User: How can a small helical binder grip a surface where valine, leucine and phenylalanine lie among charged lysines and exposed backbone? The target is a restriction endonuclease type IV Mrr domain-containing protein from Sulfurovum sp. AS07-7.

Target sequence: MKELVELLAKKGIVFKSLKSIDASKLKSRKKIDIYIGVDLKNSYCALFQIYKKSRFIKKDANEVVELVQRLETFNESKIKFRYIIIKSPICSKAKLFLEENDFKVVEKIDAVS

Starting binder: SLEERFQRIQQRYNKGFDRIARRIDKNEGKDPKLVKKLKRMALHLQLKVIDEREEAEEEEANQ

Predicted complex (target, then binder):
């Protein structure tokens, strides 16, 4: 959790609280870390940390968009900000689809060269 | 309960977070060095909350 928080802080994204949610509570068996957070303006945020090492494709993006919808139902609130952390290469169609669904894609290799 | 302990931990830091948030809003787009410093201060508070929550979890696990 601290590593994730520090990564997002480098991108100017900070939280006053962050809580882990078991994927099983959202009816998912995927190996994915799911968090719900509250930012400094008291808006709800969702964070998805992806451990997949292969290329992230549109099918994967569809599954994450469905998970955030289930998370809104679980938390009984609108998730205003949506973040996904991906370590592997991402297909351009998958990235576009995530952005169309209000995700900010955080790529761990996107540091300025 | 553990959830009640988490809420008490969060409450100890909420005023600090609120003060930092107001200063960020006041200085956003005007003083980028100060905004960056303020966000680092918020990160420090967030890490303290995480540490205290982890300590509470360990205490509950040892009972």
């Amino acid at each position: 959790m601290k590593e994730l928080v520090e990564l997002l802080a480098k991108k100017g994204i900070v939280f006053k609280s962050l809580k882990s949610i078991d994927a099983s509570k959202l009816k998912s068996r995927k190996k994915i870390d799911i968090y719900i957070g509250v930012d400094l303006k008291n808006s709800y945020c969702a964070l998805f940390q992806i451990y997949k090492k292969s290329r992230f494709i549109k099918k994967d993006a569809n599954e994450v968009v469905e998970l955030v919808q289930r998370l809104e139902t679980f938390n009984e609130s609108k998730i205003k900000f949506r973040y996904i952390i991906i370590k592997s290469p991402i297909c351009s169609k998958a990235k576009l689809f995530l952005e169309e669904n209000d995700f900010k894609v955080v790529e761990k290799i996107d540091a300025v060269s | 309960s553990l959830e009640e302990r988490f809420q008490r931990i969060q409450q100890r830091y909420n005023k600090g977070f609120d003060r930092i948030a107001r200063r960020i809003d006041k200085n956003e787009g005007k003083d980028p060095k100060l905004v960056k410093k303020l966000k680092r201060m918020a990160l420090h508070l967030q890490l303290k909350v995480i540490d205290e929550r982890e300590e509470a979890e360990e205490e509950e696990a040892n009972q």

Expert: It has to cover the nonpolar groups while leaving polar ones with partners or water. The binder's second helix lies against a target helix and strand, while its first reaches target Lys16, Leu40 and Lys41. All structures and binding changes here are predictions, not measurements.

User: Binder Ile50 touches target Met1 and Lys2, and Asp51 forms a salt bridge with that lysine. Will binding be looser after isoleucine 50 to threonine and aspartate 51 to tyrosine?

Expert: Yes, it is predicted to be looser. Thr50 keeps only Met1, and Tyr51 finds no lasting partner. Losing both contacts with Lys2 may explain it.

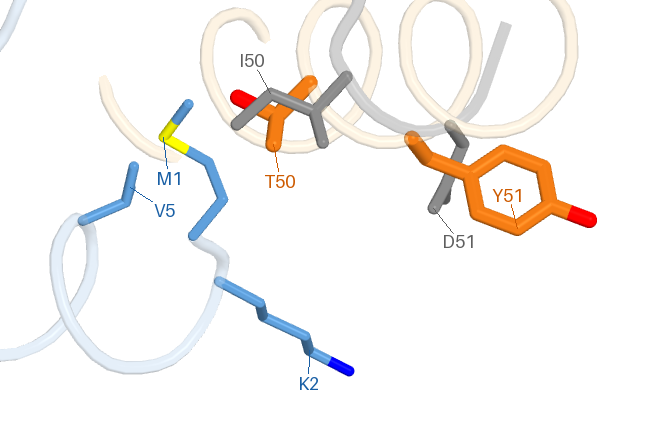
Isoleucine 50 to threonine and aspartate 51 to tyrosine near Met1, Lys2 and Val5, with old side chains gray, new ones orange and target residues blue. These views use one predicted model apiece and draw its polar contacts as dashes; the text goes by what most predictions agree on, which may be fewer bonds.

User: Binder Leu47 rests against target Lys2. Is leucine 47 to glutamine worth pursuing?

Expert: No, predicted binding is far worse. Gln47 hydrogen-bonds to target Glu6, but contacts with Lys2, Gly12 and Lys41 are lost. Leucine probably suits the lysine's hydrocarbon stem better than an amide does.

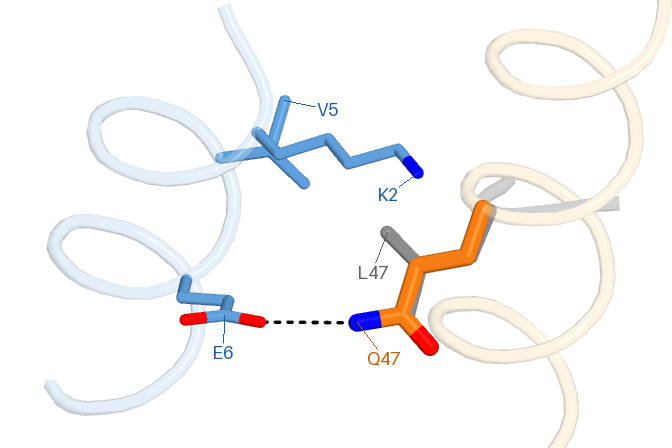
Leucine 47 to glutamine near target Lys2, Val5 and Glu6.

User: Binder Ala21 touches target Leu40, while Lys36 has no stable partner. Does binding hold, rise or fall with alanine 21 to glycine and lysine 36 to methionine?

Expert: It is likely to rise, and this mutant becomes the parent sequence. Gly21 only grazes Leu40 and Met36 has no firm contact, so the contacts leave the gain unexplained.

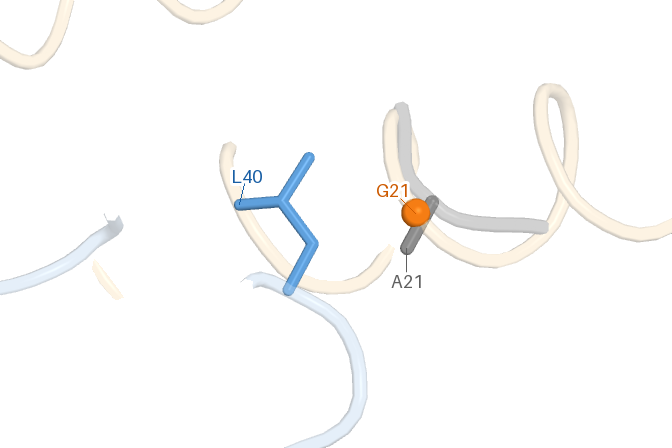
Alanine 21 to glycine beside target Leu40.

User: Binder Phe17 lies against target Lys16 and Leu40, and Ala42 against Val14. Is binding diminished by phenylalanine 17 to leucine with alanine 42 to lysine?

Expert: Yes, severely, in the prediction, and no reliable bound arrangement emerges. Removing the ring or forcing a long, charged side chain against Val14 could be responsible.

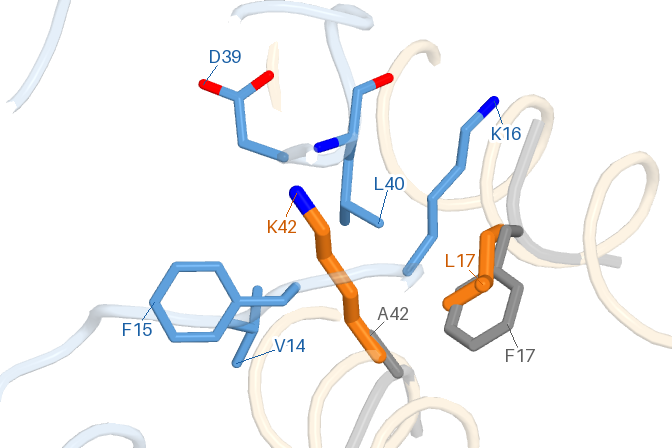
Phenylalanine 17 to leucine and alanine 42 to lysine, overlaid on the parent's pose near target Val14, Lys16 and Leu40.

User: Binder Gln46 touches target Val5 and Phe15, hydrogen-bonding to the latter's backbone. Would glutamine 46 to phenylalanine strengthen binding, together with phenylalanine 17 to aspartate at the Lys16 and Leu40 contact?

Expert: No, it is expected to weaken. Phe46 reaches along the target strand to Leu18 but cannot make the hydrogen bond, and Asp17 loses Leu40. Either loss might outweigh the added contacts.

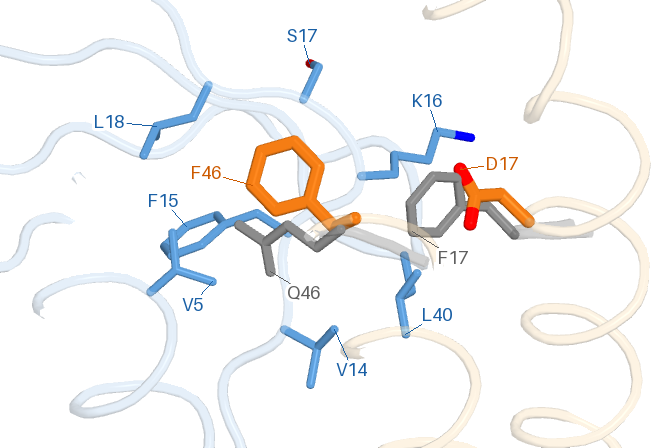
Glutamine 46 to phenylalanine and phenylalanine 17 to aspartate near target Val5, Phe15, Lys16 and Leu40.

User: Binder Ala42 meets target Val14, and Asp51 pairs with Lys2. Is alanine 42 to proline plus aspartate 51 to proline bad news?

Expert: Yes, very bad news for predicted binding, with no dependable pose. Proline lacks the backbone hydrogen a helix needs, so two probably distort the binder's second helix.

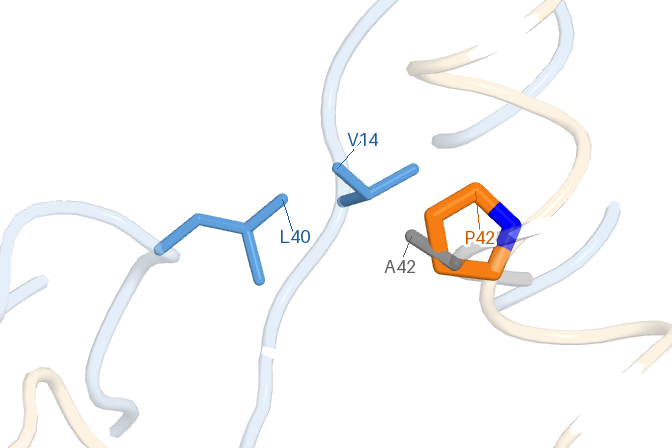
Alanine 42 to proline, overlaid on the parent's pose near target Val14 and Leu40.

User: Binder Leu43 covers target Val5, Glu6 and Ala9, and Gln46 bonds to the Phe15 backbone. Is the target held less tightly after leucine 43 to alanine and glutamine 46 to leucine?

Expert: No, more tightly in the model, and the parent sequence takes both mutations. Ala43 only brushes the target, while Leu46 touches Val5, Phe15 and Ser17, and binder Leu47 gains Val5. Better nonpolar packing may repay the lost hydrogen bond, though neither mutation can be credited alone.

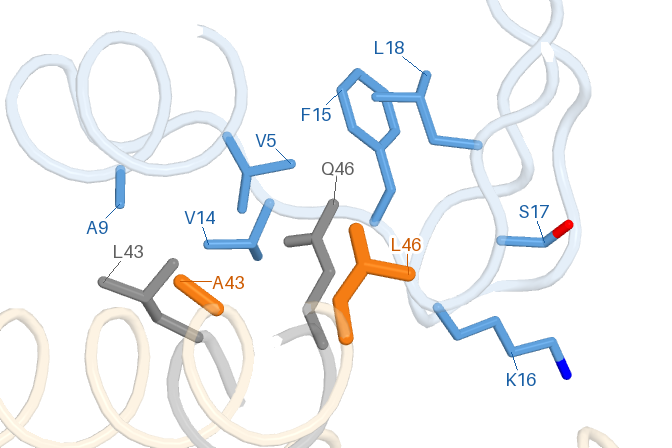
Glutamine 46 to leucine and leucine 43 to alanine near target Val5, Ala9, Phe15 and Ser17.

User: Binder Arg40 has no consistent target contact. Is arginine 40 to methionine worth pursuing?

Expert: Yes, it is predicted to bind better and joins the parent sequence. Met40 settles against target Ala9. A flexible, nonpolar side chain plausibly suits that methyl group, and removing a positive charge near target Lys10 may help.

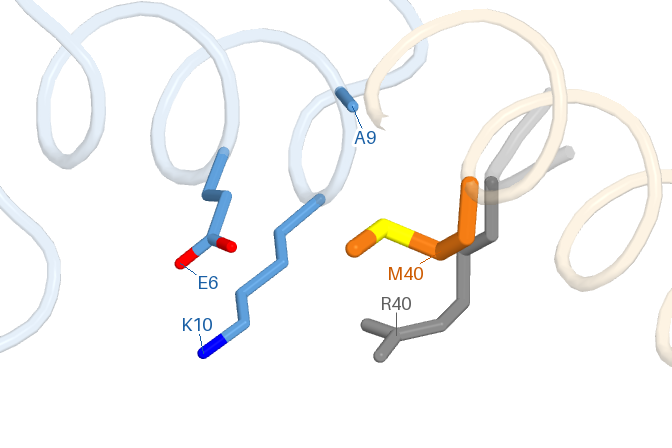
Arginine 40 to methionine near target Glu6, Ala9 and Lys10.

User: Binder Asp25 pairs with target Lys41, and Leu46 touches Val5, Phe15 and Ser17. What should aspartate 25 to tyrosine with leucine 46 to phenylalanine do to binding?

Expert: The mutant is likely to lose binding. Phe46 adds target Lys16 and Leu18, but Tyr25 merely leans on Lys41, and binder Glu3 loses its salt bridge to Lys19. The broken charge pairs or the ring's bulk could be the cause.

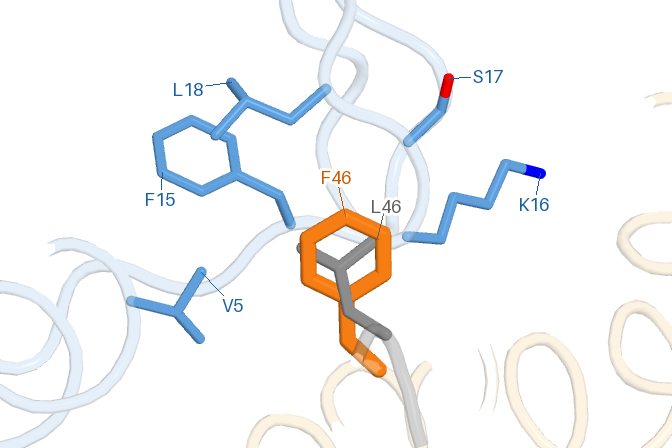
Leucine 46 to phenylalanine beside target Val5 and the strand from Phe15 to Leu18.

User: Binder Ala42 now only skims target Val14, Phe15 and Leu40, with Leu46 on Val5 and the strand. Do alanine 42 to serine and leucine 46 to isoleucine diminish binding?

Expert: Yes, computed binding is diminished. Ser42 meets Val14 and Ile46 adds Lys16, while binder Met36 loses a contact it now has with target Lys10. Both new residues favor helices less, which may matter.

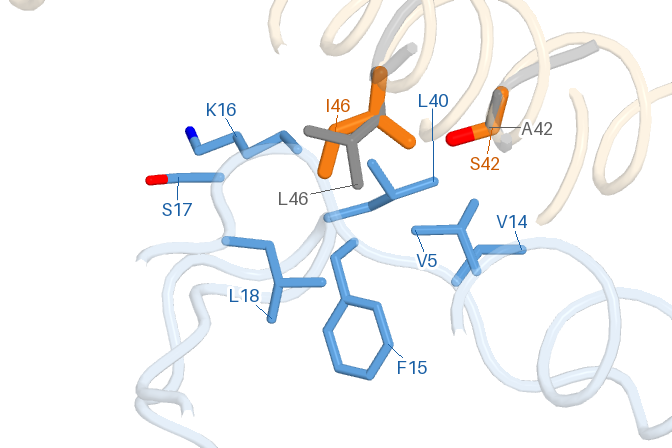
Leucine 46 to isoleucine and alanine 42 to serine near target Val5, Val14 and Phe15.

User: With binder Met36 on target Lys10 and Leu46 on Val5, Phe15 and Ser17, would methionine 36 to tyrosine plus leucine 46 to phenylalanine strengthen binding?

Expert: No, the prediction is weaker binding. Tyr36 scarcely reaches Ala9 or Lys10, and Phe46 gains Lys16 and Leu18 but leaves Phe15. The ring may fit poorly, although it always comes with another mutation.

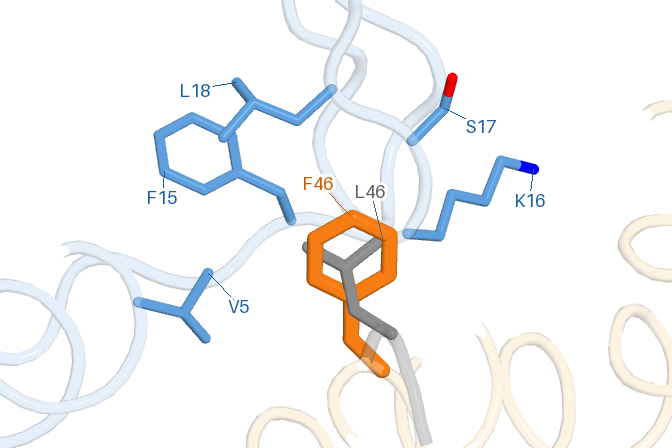
Leucine 46 to phenylalanine near target Val5, Phe15 and Leu18.

User: Binder Asn14 grazes target Lys16, and Ala43 grazes Val5 and Ala9. Is asparagine 14 to threonine with alanine 43 to valine bad news?

Expert: Yes, modelled binding falls. Thr14 has no steady partner and Val43 touches target Val14, while both binder methionines lose their contacts, on Lys10 and Ala9. The branched valine may shift the helix.

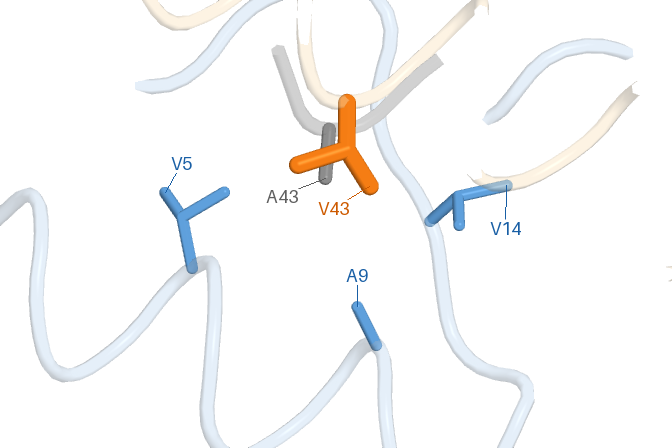
Alanine 43 to valine among target Val5, Ala9 and Val14.

User: Binder Asp25 pairs with target Lys41, and Met36 touches Lys10. Does the grip loosen after aspartate 25 to glutamate and methionine 36 to arginine?

Expert: No, it is predicted to be about as tight, so the parent sequence stays. Glu25 touches Lys41 without a salt bridge, and Arg36 has no lasting contact. Neither original interaction seems essential.

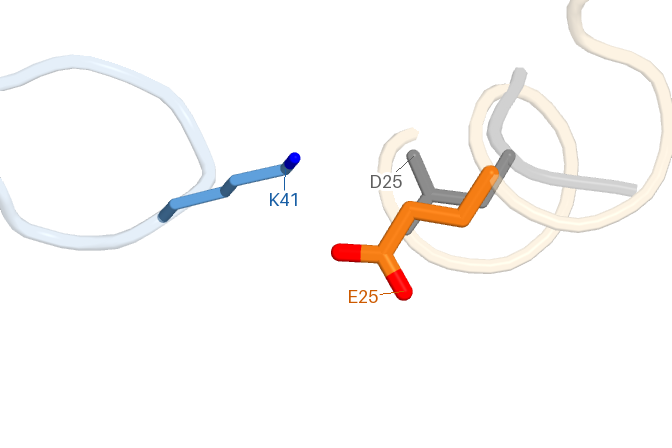
Aspartate 25 to glutamate beside target Lys41.

User: Binder Leu46 and Leu47 share target Val5, and reach the strand and Lys2 respectively. Is leucine 46 to glutamine with leucine 47 to arginine worth pursuing?

Expert: No, it is expected to bind far worse. Gln46 keeps only Val5, and Arg47 touches Lys2 and pairs with target Glu6. As with Gln47, a polar link to Glu6 apparently cannot replace nonpolar packing.

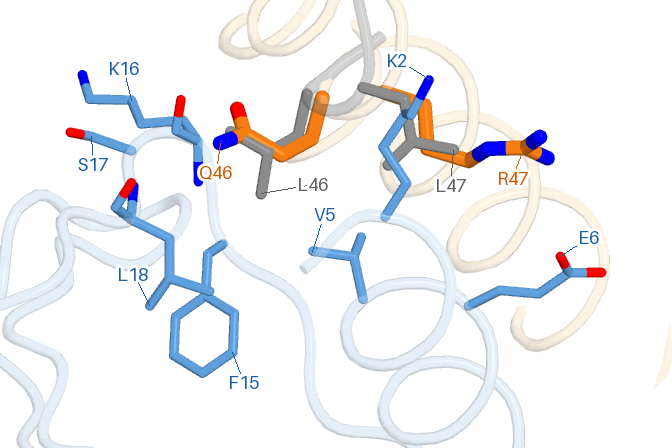
Leucine 46 to glutamine and leucine 47 to arginine near target Lys2, Val5, Glu6 and Phe15.

User: Binder Ala42 lightly touches target Val14, Phe15 and Leu40. Should alanine 42 to glycine keep, gain or lose binding?

Expert: It is likely to keep it, leaving the parent sequence unchanged. Gly42 still skims Val14 and Phe15, although binder Lys39 loses its hydrogen bond to target Gly12. The methyl group probably contributes little.

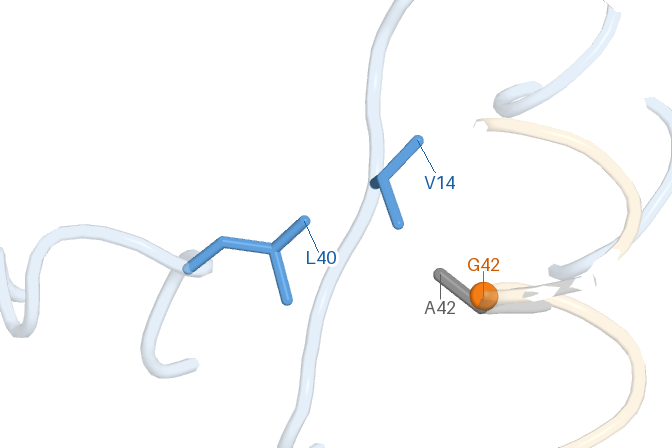
Alanine 42 to glycine near target Val14 and Leu40.

User: Binder Lys39 and Arg53 hydrogen-bond to the target backbone at Gly12 and Leu18. Is binding diminished by lysine 39 to arginine with arginine 53 to lysine?

Expert: No, predicted binding is about level, and the parent sequence stands. Both bonds vanish, as does the salt bridge to target Lys2. Arg39 lies against Ala9, Gly12 and Val14, while Lys53 grazes Ser17. New packing and less repulsion from target Lys19 may compensate.

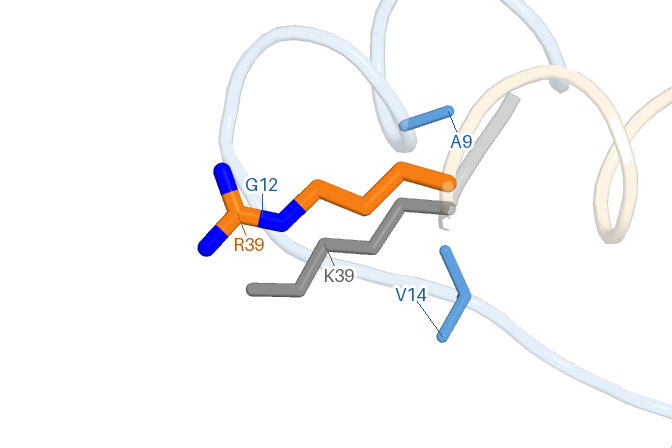
Lysine 39 to arginine near target Ala9, Gly12 and Val14.

User: Binder Asn14 brushes target Lys16, as Ala42 does Val14, Phe15 and Leu40. Would asparagine 14 to aspartate with alanine 42 to proline strengthen binding?

Expert: No, it would weaken sharply, by prediction. Asp14 forms no salt bridge with Lys16. Pro42 presses on Val14 and Leu40, but probably at the cost of straining its helix.

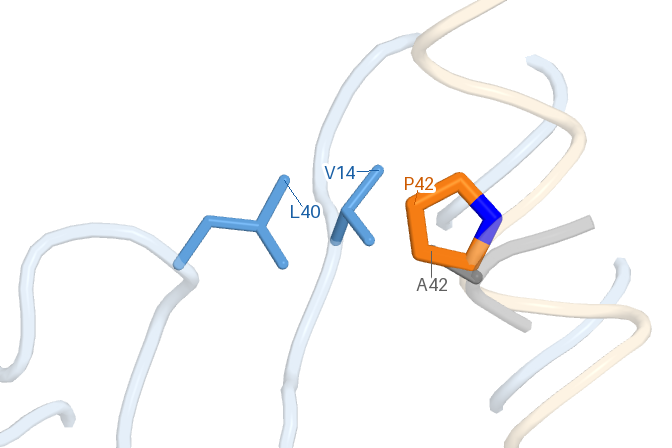
Alanine 42 to proline beside target Val14 and Leu40.

User: Binder Leu46 and Leu47 cover target Lys2, Val5, Phe15 and Ser17. Is leucine 46 to glutamate with leucine 47 to proline bad news?

Expert: Yes, predicted binding drops steeply, and no credible pose remains. A charge on the nonpolar patch and a proline within the helix are both plausible causes.

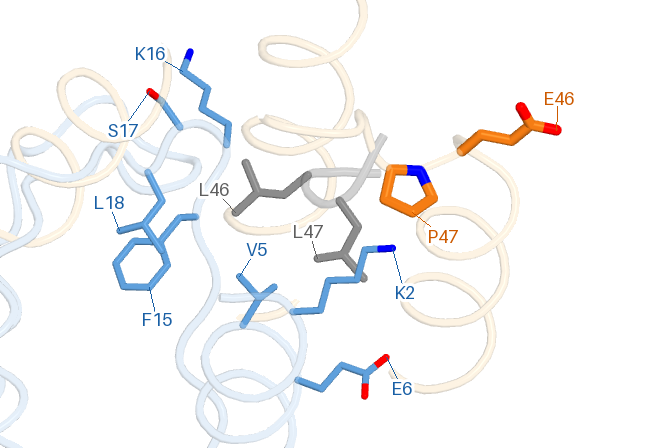
Leucine 46 to glutamate and leucine 47 to proline, overlaid on the parent's pose near target Lys2, Val5 and Phe15.

User: Which design is best overall?

Expert: The parent sequence carrying Gly21, Met36, Met40, Ala43 and Leu46. It is predicted to bind far better than the starting binder, with a confidently modelled interface.

Final binder: SLEERFQRIQQRYNKGFDRIGRRIDKNEGKDPKLVMKLKMMAAHLLLKVIDEREEAEEEEANQ

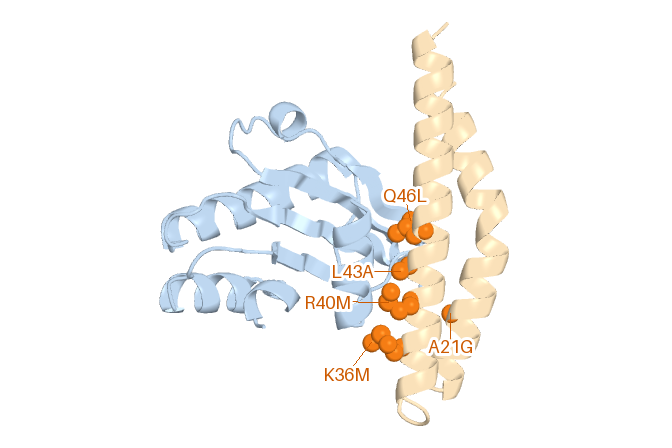
The final complex, with the target pale blue, the binder pale orange and side chains that differ from the start as orange spheres.

User: What does this target want from a binder?

Expert: The predictions favor a nonpolar face on the binder's second helix: leucines at 46 and 47 over target Val5, methionine at 40 on Ala9, and small residues at 42 and 43. They support keeping binder Phe17 on target Lys16 and Leu40, and Ile50 and Asp51 by Met1 and Lys2, though that evidence comes from paired mutations. Binder positions 25, 36, 39 and 53 tolerate some substitutions.

The predictions disfavor proline in the second helix, polar residues at 47 and, less certainly, an aromatic ring at 46, even when these add contacts.